Q: The target is a DUF4878 domain-containing protein from Flavobacteriaceae.

Target sequence: MKRILLYSFLLALVGCNEKKMSHTETAKAVAESFYQGDKEKLEKHTTAETYANFMTIQNLYSEDSEANFNVIQEQSDGQTAWVKFTTSFTDEPEIFKLIMEDGRWKVAERDEGEKIPF

Starting minibinder sequence: SEVEELVELLKSRAIRNGDSEVYRKVSILEAVFQANSGYAHQIAYVLKLILEDVIEREAAAAQ

The two are predicted to dock like this:
């Protein structure tokens, strides 16, 4: 009886550990999803407003390609994050703002007049 | 800005070619850019793909 209950408890603990994506991993997922046309992944990792804007842009013309994502700079205070990165699609670095929303990082709109910390 | 330059170029070509669909698409992208310039890289990427397609069609029409 006690040994069976212990094994059931251990199996439940293993099933409870879900890895959360970091702000840099989330930025990578969004950049890749936009340029590769992965709408489901894009929606998962953006705020509703950002997703609507990315979809408006992407629906007009897109291709599947590898992104070659590389982080240049990043910072996070646990609620807001900024990631500066490069991809194979642009000549200049890109910068994403991310917010913590419902326990997950999501790429979000910048506030009006908000300065990039880098 | 690169977006503004691409928009101007593509609108001019669309008018010259009578291409109302390109004009429409470029106008939508311009409106998104004006509402939020934070999408400049995504918008420029799509504008460049549209431009490549326009140039290919112009070259084909010139033969």
């Amino acid at each position: 009886m006690k040994r069976i209950l212990l094994y059931s408890f251990l199996l439940a603990l293993v099933g409870c550990n879900e890895k959360k994506m970091s702000h840099t991993e989330t930025a990578k997922a969004v950049a890749e999803s936009f340029y590769q046309g992965d709408k489901e992944k894009l929606e998962k990792h953006t705020t509703a407003e950002t997703y609507a804007n990315f979809m408006t842009i992407q629906n007009l013309y897109s291709e599947d390609s590898e992104a070659n994502f590389n982080v240049i700079q990043e910072q996070s205070d646990g609620q807001t994050a900024w990631v500066k990165f490069t991809t194979s699609f642009t000549d200049e670095p890109e910068i994403f703002k991310l917010i913590m929303e419902d326990g997950r990082w999501k790429v979000a709109e910048r506030d009006e007049g908000e300065k990039i910390p880098f | 800005s690169e977006v503004e330059e691409l928009v101007e170029l593509l609108k001019s070509r669309a008018i010259r070619n009578g291409d109302s669909e390109v004009y429409r698409k470029v106008s939508i992208l311009e409106a998104v850019f004006q509402a939020n310039s934070g999408y400049a890289h995504q918008i420029a990427y799509v504008l460049k793909l549209i431009l490549e397609d326009v140039i290919e069609r112009e070259a084909a029409a010139a033969q």

A: All structures and binding outcomes here are computed predictions, not measurements.

Q: Binder loop residue Y39 hydrogen-bonds to target N53 and E109 and rests against N53, F54 and I57. What happens to affinity with Y39S?

A: Predicted affinity falls, so the starting design remains the template. The serine variant cannot be placed reliably on the target. Serine probably lacks the reach and surface to replace the tyrosine.

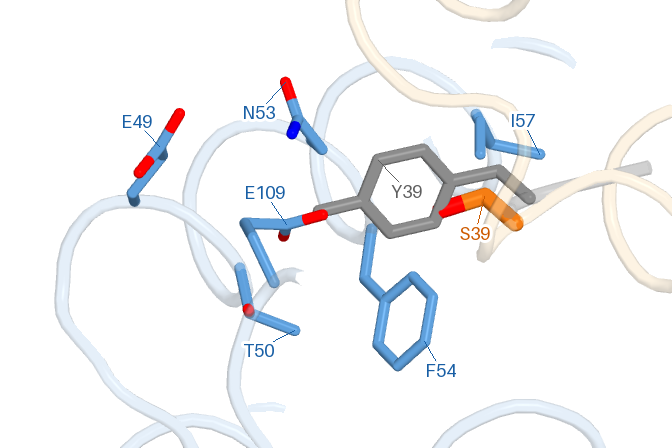
Y39S is shown with target E49, T50, N53, F54, I57 and E109, with the old side chain gray, the new one orange and target residues blue. In every panel, a dashed line is a polar contact in that particular model; the description keeps to bonds found in a majority of the models.

Q: G38, in the same loop, has no consistent target contact. Is G38T an upgrade or a downgrade?

A: A predicted upgrade, and it becomes the template. Threonine hydrogen-bonds to the backbone of target R110, while binder N36 gains packing against target E109, and binder Y39 against target T50. The mutation may steady the whole loop.

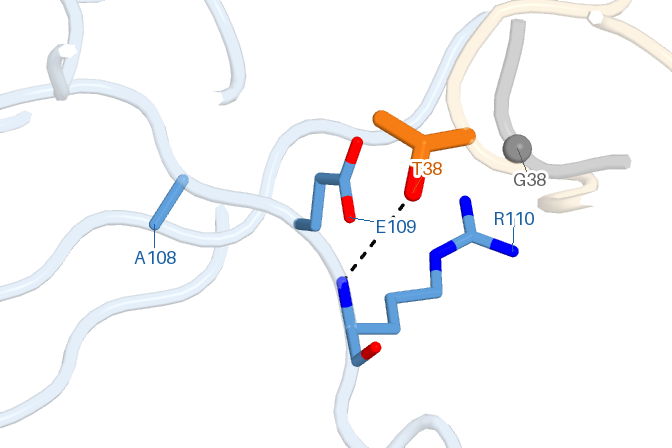
G38T is shown with target A108, E109 and R110.

Q: Binder N36 touches and hydrogen-bonds to target E109, T38 bonds to target R110's backbone, and Y45 lies against target Y35 and F89. Say we introduce N36Y+T38Y+Y45R. Gain, loss or no real change?

A: A large predicted loss. Y36 touches target N53, Y38 meets target E109 and R110 with a hydrogen bond to E109, and R45 keeps its neighbors while adding a salt bridge to target E63. Losing threonine's backbone bond may matter, but this candidate cannot separate the mutations.

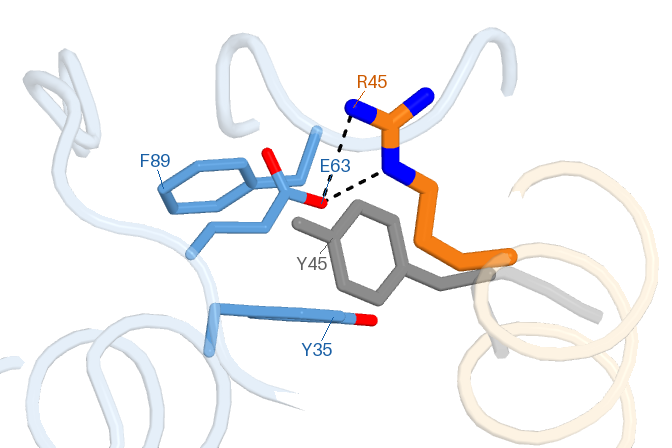
Y45R is shown with target Y35, E63 and F89.

Q: What happens to affinity with T38Y alone, replacing the threonine that bonds to target R110's backbone?

A: It is predicted to fall. Tyrosine touches R110 without that bond, and the packing gained by binder N36 and Y39 disappears, suggesting that the ring unsettles the loop. The triple mutant fares worse, so its other mutations probably add to the damage.

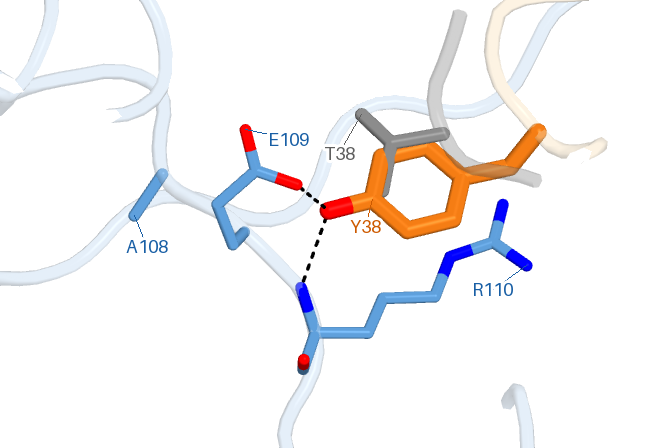
T38Y is shown with target A108, E109 and R110.

Q: H41, in binder helix 3, contacts target T90 and E94 and hydrogen-bonds to target P93's backbone. Is H41G an upgrade or a downgrade?

A: A computed upgrade, and it joins G38T in the template. Glycine only grazes target Y35, T90 and E94, but binder K25 gains a hydrogen bond to target L60's backbone. Removing the histidine may let the binder settle differently, although binder Q42 and V46 lose some packing.

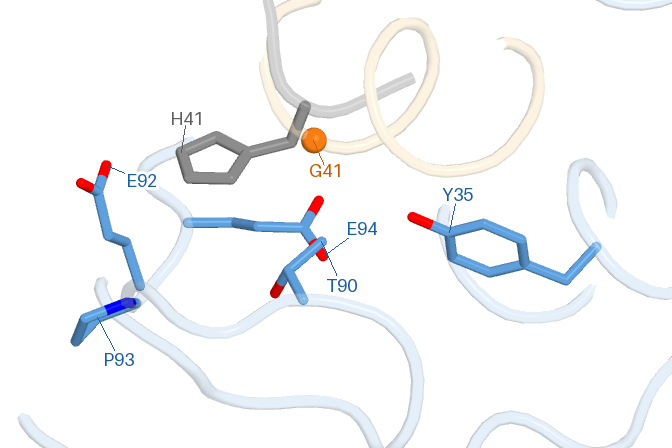
H41G is shown with target Y35, T90, E92, P93 and E94.

Q: Binder N36 now contacts target E109 and R110's backbone. In helix 3, I43 touches target I57, while Y45 meets target Y35 and F89 and hydrogen-bonds to S65. Suppose we make N36S+I43W+Y45R. Gain, loss or no real change?

A: A large predicted loss, with no trustworthy bound arrangement. Tryptophan might crowd target I57, and Y45R appears in another losing combination, but neither can be singled out.

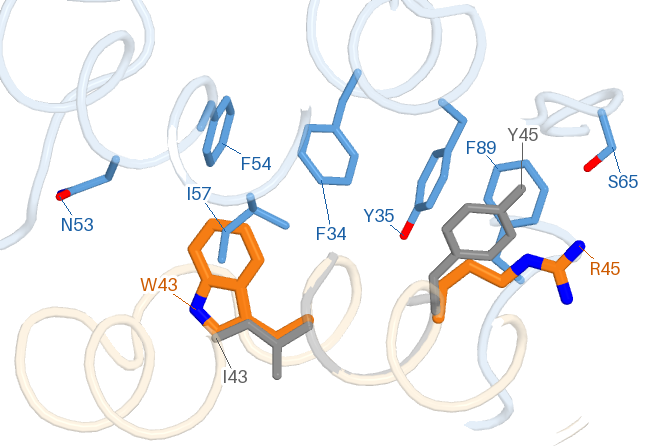
Y45R and I43W are shown with target F34, Y35, N53, F54, I57, S65 and F89.

Q: I28, in binder helix 2, leans on target L60. What does I28E do to affinity?

A: Predicted affinity falls sharply. Glutamate still reaches L60, but binder K25 loses its backbone bond there. Putting a charge against leucine probably costs favorable interactions with water and returns little.

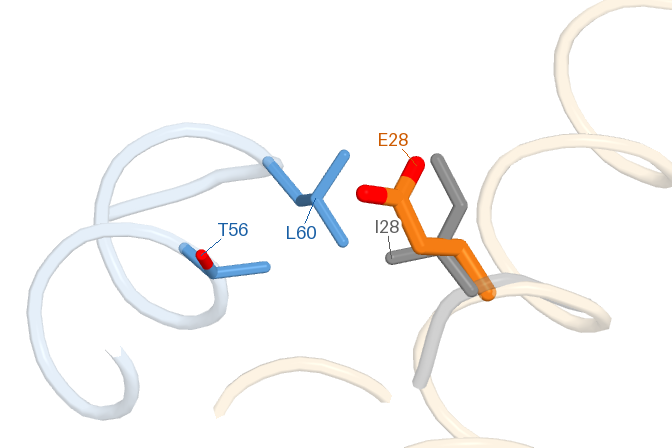
I28E is shown with target T56 and L60.

Q: A31, in the same helix, makes no lasting target contact. Is A31S an upgrade or a downgrade?

A: Neither; it is a sideways move in the predictions, and the template keeps alanine. Serine makes no lasting contact either, which likely explains the indifference.

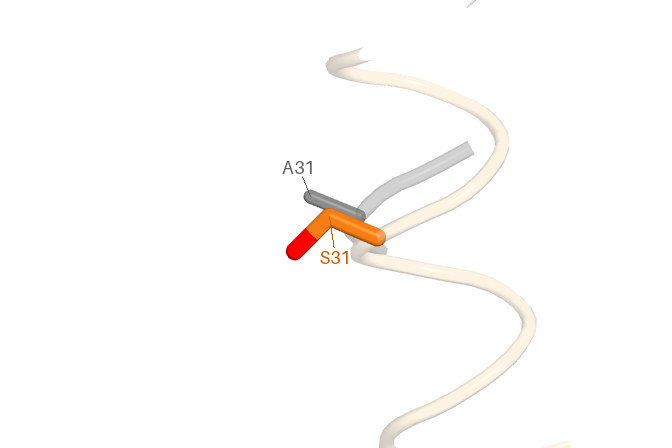
A31S is shown with no target residue close enough to draw.

Q: Q42, in binder helix 3, sits against target F34, F54 and F96 and hydrogen-bonds to Y35 and E94. Say we introduce Q42P. Gain, loss or no real change?

A: A predicted loss. Proline touches target F34, F54 and I57 but cannot supply glutamine's hydrogen bonds, and binder K25 and Y45 lose theirs too. Its rigid ring may also disturb the helix.

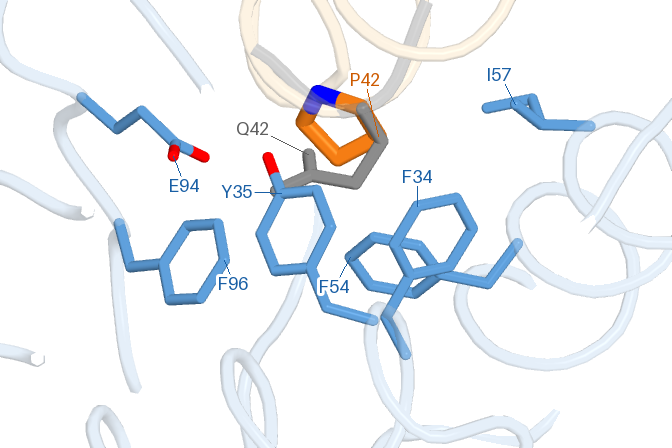
Q42P is shown with target F34, Y35, F54, I57, E94 and F96.

Q: Back at binder T38, which bonds to target R110's backbone, what happens to affinity with T38S?

A: Computed affinity drops steeply. Serine keeps the bond, yet other contacts vanish, including binder N36's packing against target E109. A hydroxyl alone seems insufficient. Since glycine, tyrosine and serine all trail threonine, its compact, branched shape may be what holds the loop in position.

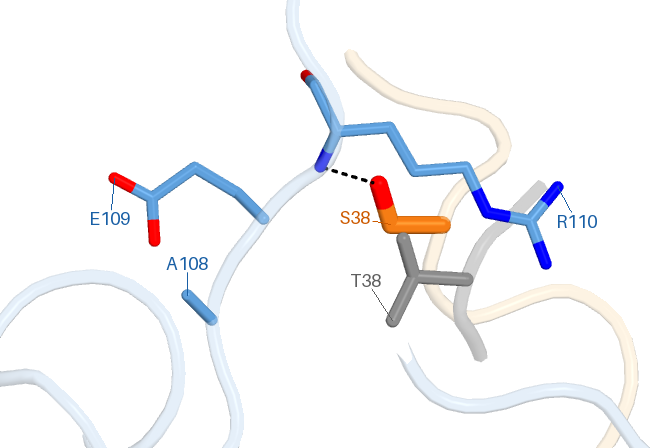
T38S is shown with target A108, E109 and R110.

Q: L49, in binder helix 3, lies against target Y61 and E63. Is L49F an upgrade or a downgrade?

A: Neither, as modelled, so leucine stays. Phenylalanine meets the same residues, while binder I50 loses contact with target Y61. The larger ring appears to fit without offering an advantage.

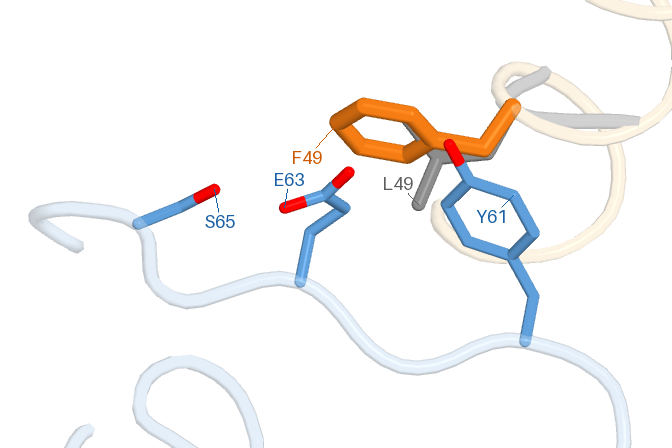
L49F is shown with target Y61, E63 and S65.

Q: V46, a turn earlier in that helix, touches target I57. Suppose we make V46Y. Gain, loss or no real change?

A: A large predicted loss. Tyrosine reaches target F34, I57, Q58 and Y61 and hydrogen-bonds to Y61's backbone, but binder K25 and I50 lose their contacts with target L60 and Y61, respectively. The bulky ring may push neighboring parts of the interface out of place.

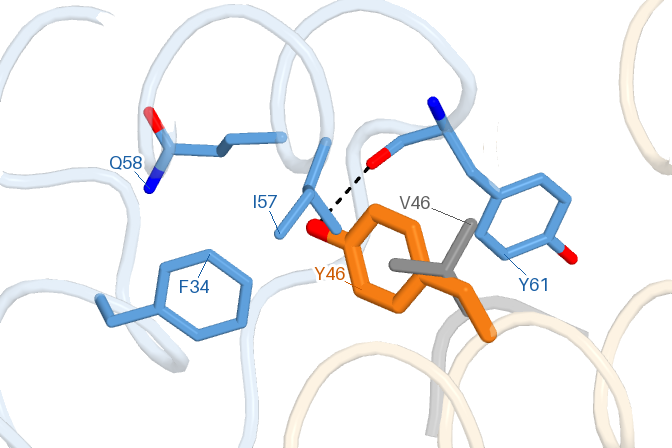
V46Y is shown with target F34, I57, Q58 and Y61.

Q: Binder E2, in helix 1, touches the like-charged target D91. K25, in helix 2, bonds to target L60's backbone, and L49 meets target Y61 and E63. What happens to affinity with E2Q+K25N+L49K?

A: Predicted affinity holds steady, and the template is unchanged. Q2 has no stable contact, N25 rests on target L60, and K49 touches target Y61 and forms a salt bridge with E63. Better charge pairing may be offset by lost hydrogen bonds from binder positions 25, 45 and 48.

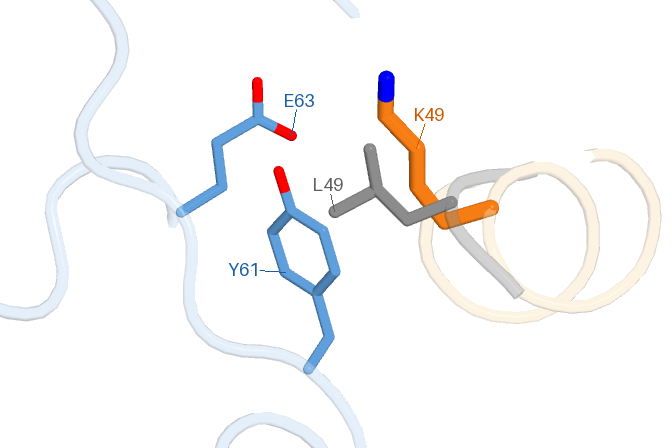
L49K is shown with target Y61 and E63.

Q: Binder L29, in helix 2, touches target I57 and L60. Y39 spans target T50, N53, F54, I57 and E109, and K48, in helix 3, bonds to target F89's backbone. Say we introduce L29Y+Y39S+K48Y. Gain, loss or no real change?

A: A large computed loss. Y29 keeps only target I57, S39 keeps only target F54, and Y48 just brushes target D91. Y39S is unfavorable by itself in the starting design, so it probably contributes, but the others' shares are unknown.

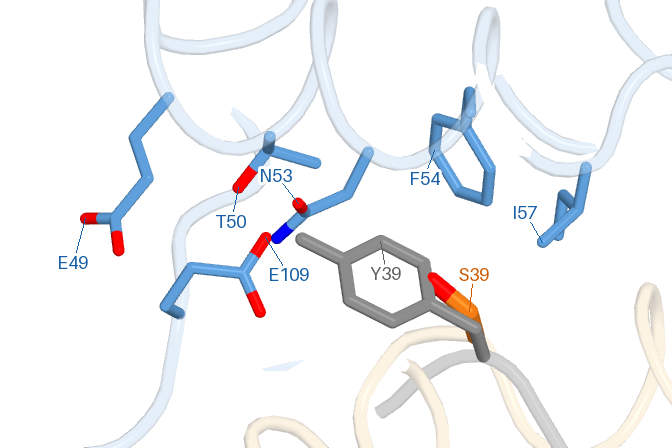
Y39S is shown with target E49, T50, N53, F54, I57 and E109.

Q: In binder helix 2, L29 touches target I57 and L60, and V32 touches target I57. E52, in helix 3, has no regular partner on the target. Is L29A+V32I+E52K an upgrade or a downgrade?

A: A predicted upgrade, and all three enter the template. A29 hardly reaches target L60, I32 covers target T56 and I57, and K52 still lacks a partner. Binder K25 and V46 gain packing against target L60. Redistributing bulk along helix 2 may improve the fit, though no single mutation can take the credit.

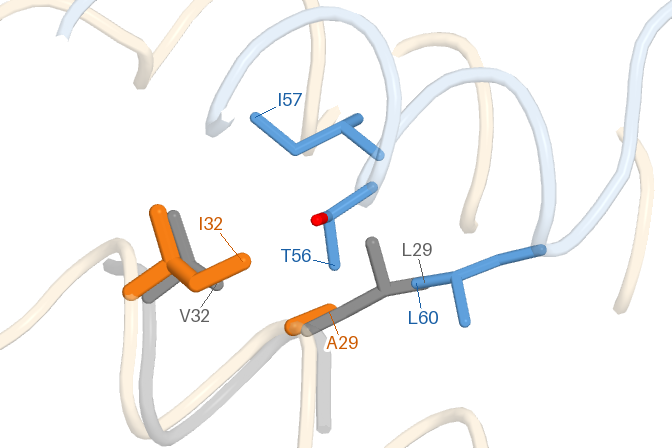
V32I and L29A are shown with target T56, I57 and L60.

Q: Binder K25 now both rests on target L60 and bonds to its backbone. What happens to affinity with K25Q?

A: Predicted affinity rises, and this candidate becomes the template. Glutamine keeps the hydrogen bond and loses the packing. A neutral amide may suit a site beside leucine better than a charge does, but the contacts alone do not explain the gain.

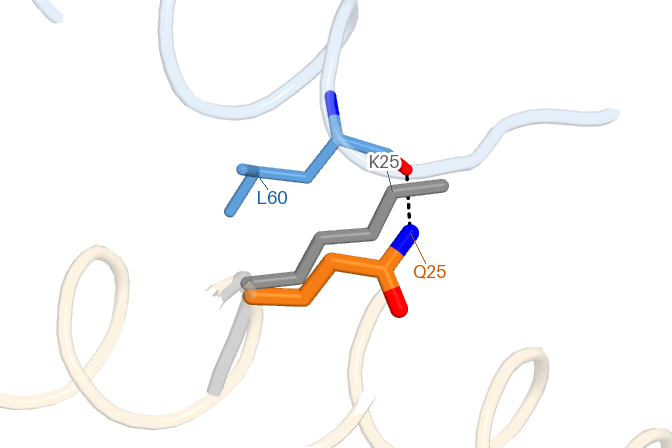
K25Q is shown with target L60.

Q: Binder L49 now lies against target Y61, S62 and E63. Suppose we make L49D. Gain, loss or no real change?

A: A large predicted loss. Aspartate retains only target Y61. Phenylalanine is tolerated here, as is lysine in combination, so the likely problem is a short, negative side chain near target E63.

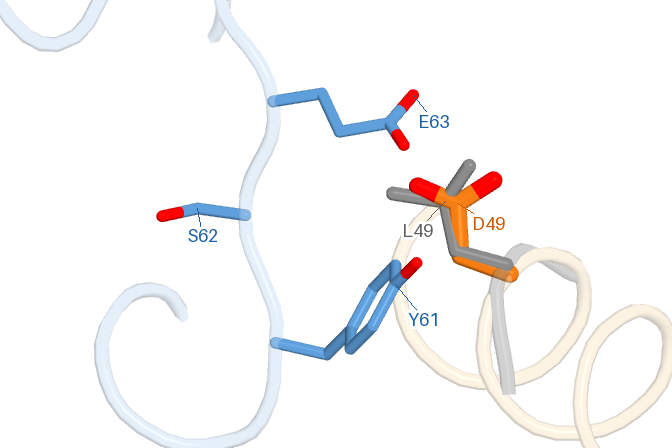
L49D is shown with target Y61, S62 and E63.

Q: Which design comes out best overall?

A: The one carrying K25Q+L29A+V32I+G38T+H41G+E52K. It is predicted to bind far better than the start, and its interface is modelled with confidence.

Final sequence: SEVEELVELLKSRAIRNGDSEVYRQVSIAEAIFQANSTYAGQIAYVLKLILKDVIEREAAAAQ

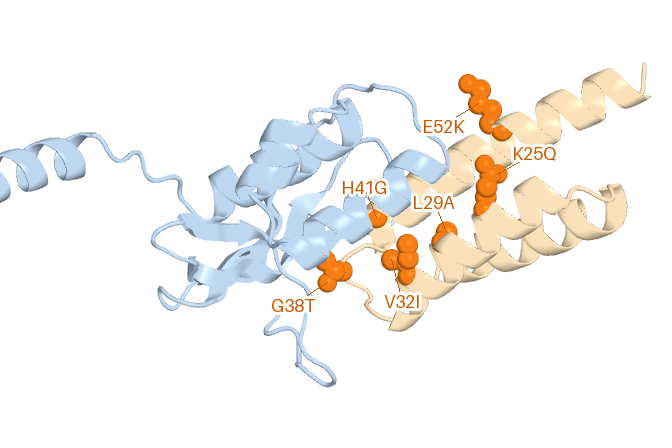
The final complex is shown with the target pale blue, the binder pale orange and side chains that differ from the start as orange spheres.

Q: What does this target want from a binder?

A: The predictions favor moderately sized nonpolar side chains at binder positions 28, 32, 43, 46 and 50, covering target T56, I57, L60 and Y61. In the binder loop, they favor threonine at 38, bonded to target R110's backbone, and tyrosine at 39, combining packing with hydrogen bonds to target N53 and E109. Binder Q42 likewise sits among target aromatics while bonding to target Y35 and E94.

They also favor glycine at binder position 41, glutamine at 25, and A29, I32 and K52 as a set. Binder Y45 and K48 engage target F89 and its surroundings, though neither is mutated alone. Position 49 accepts leucine or phenylalanine, and apparently lysine.

The predictions weigh against acidic residues at binder positions 28 and 49, proline at 42, tyrosine at 38 or 46, and serine at 38 or 39.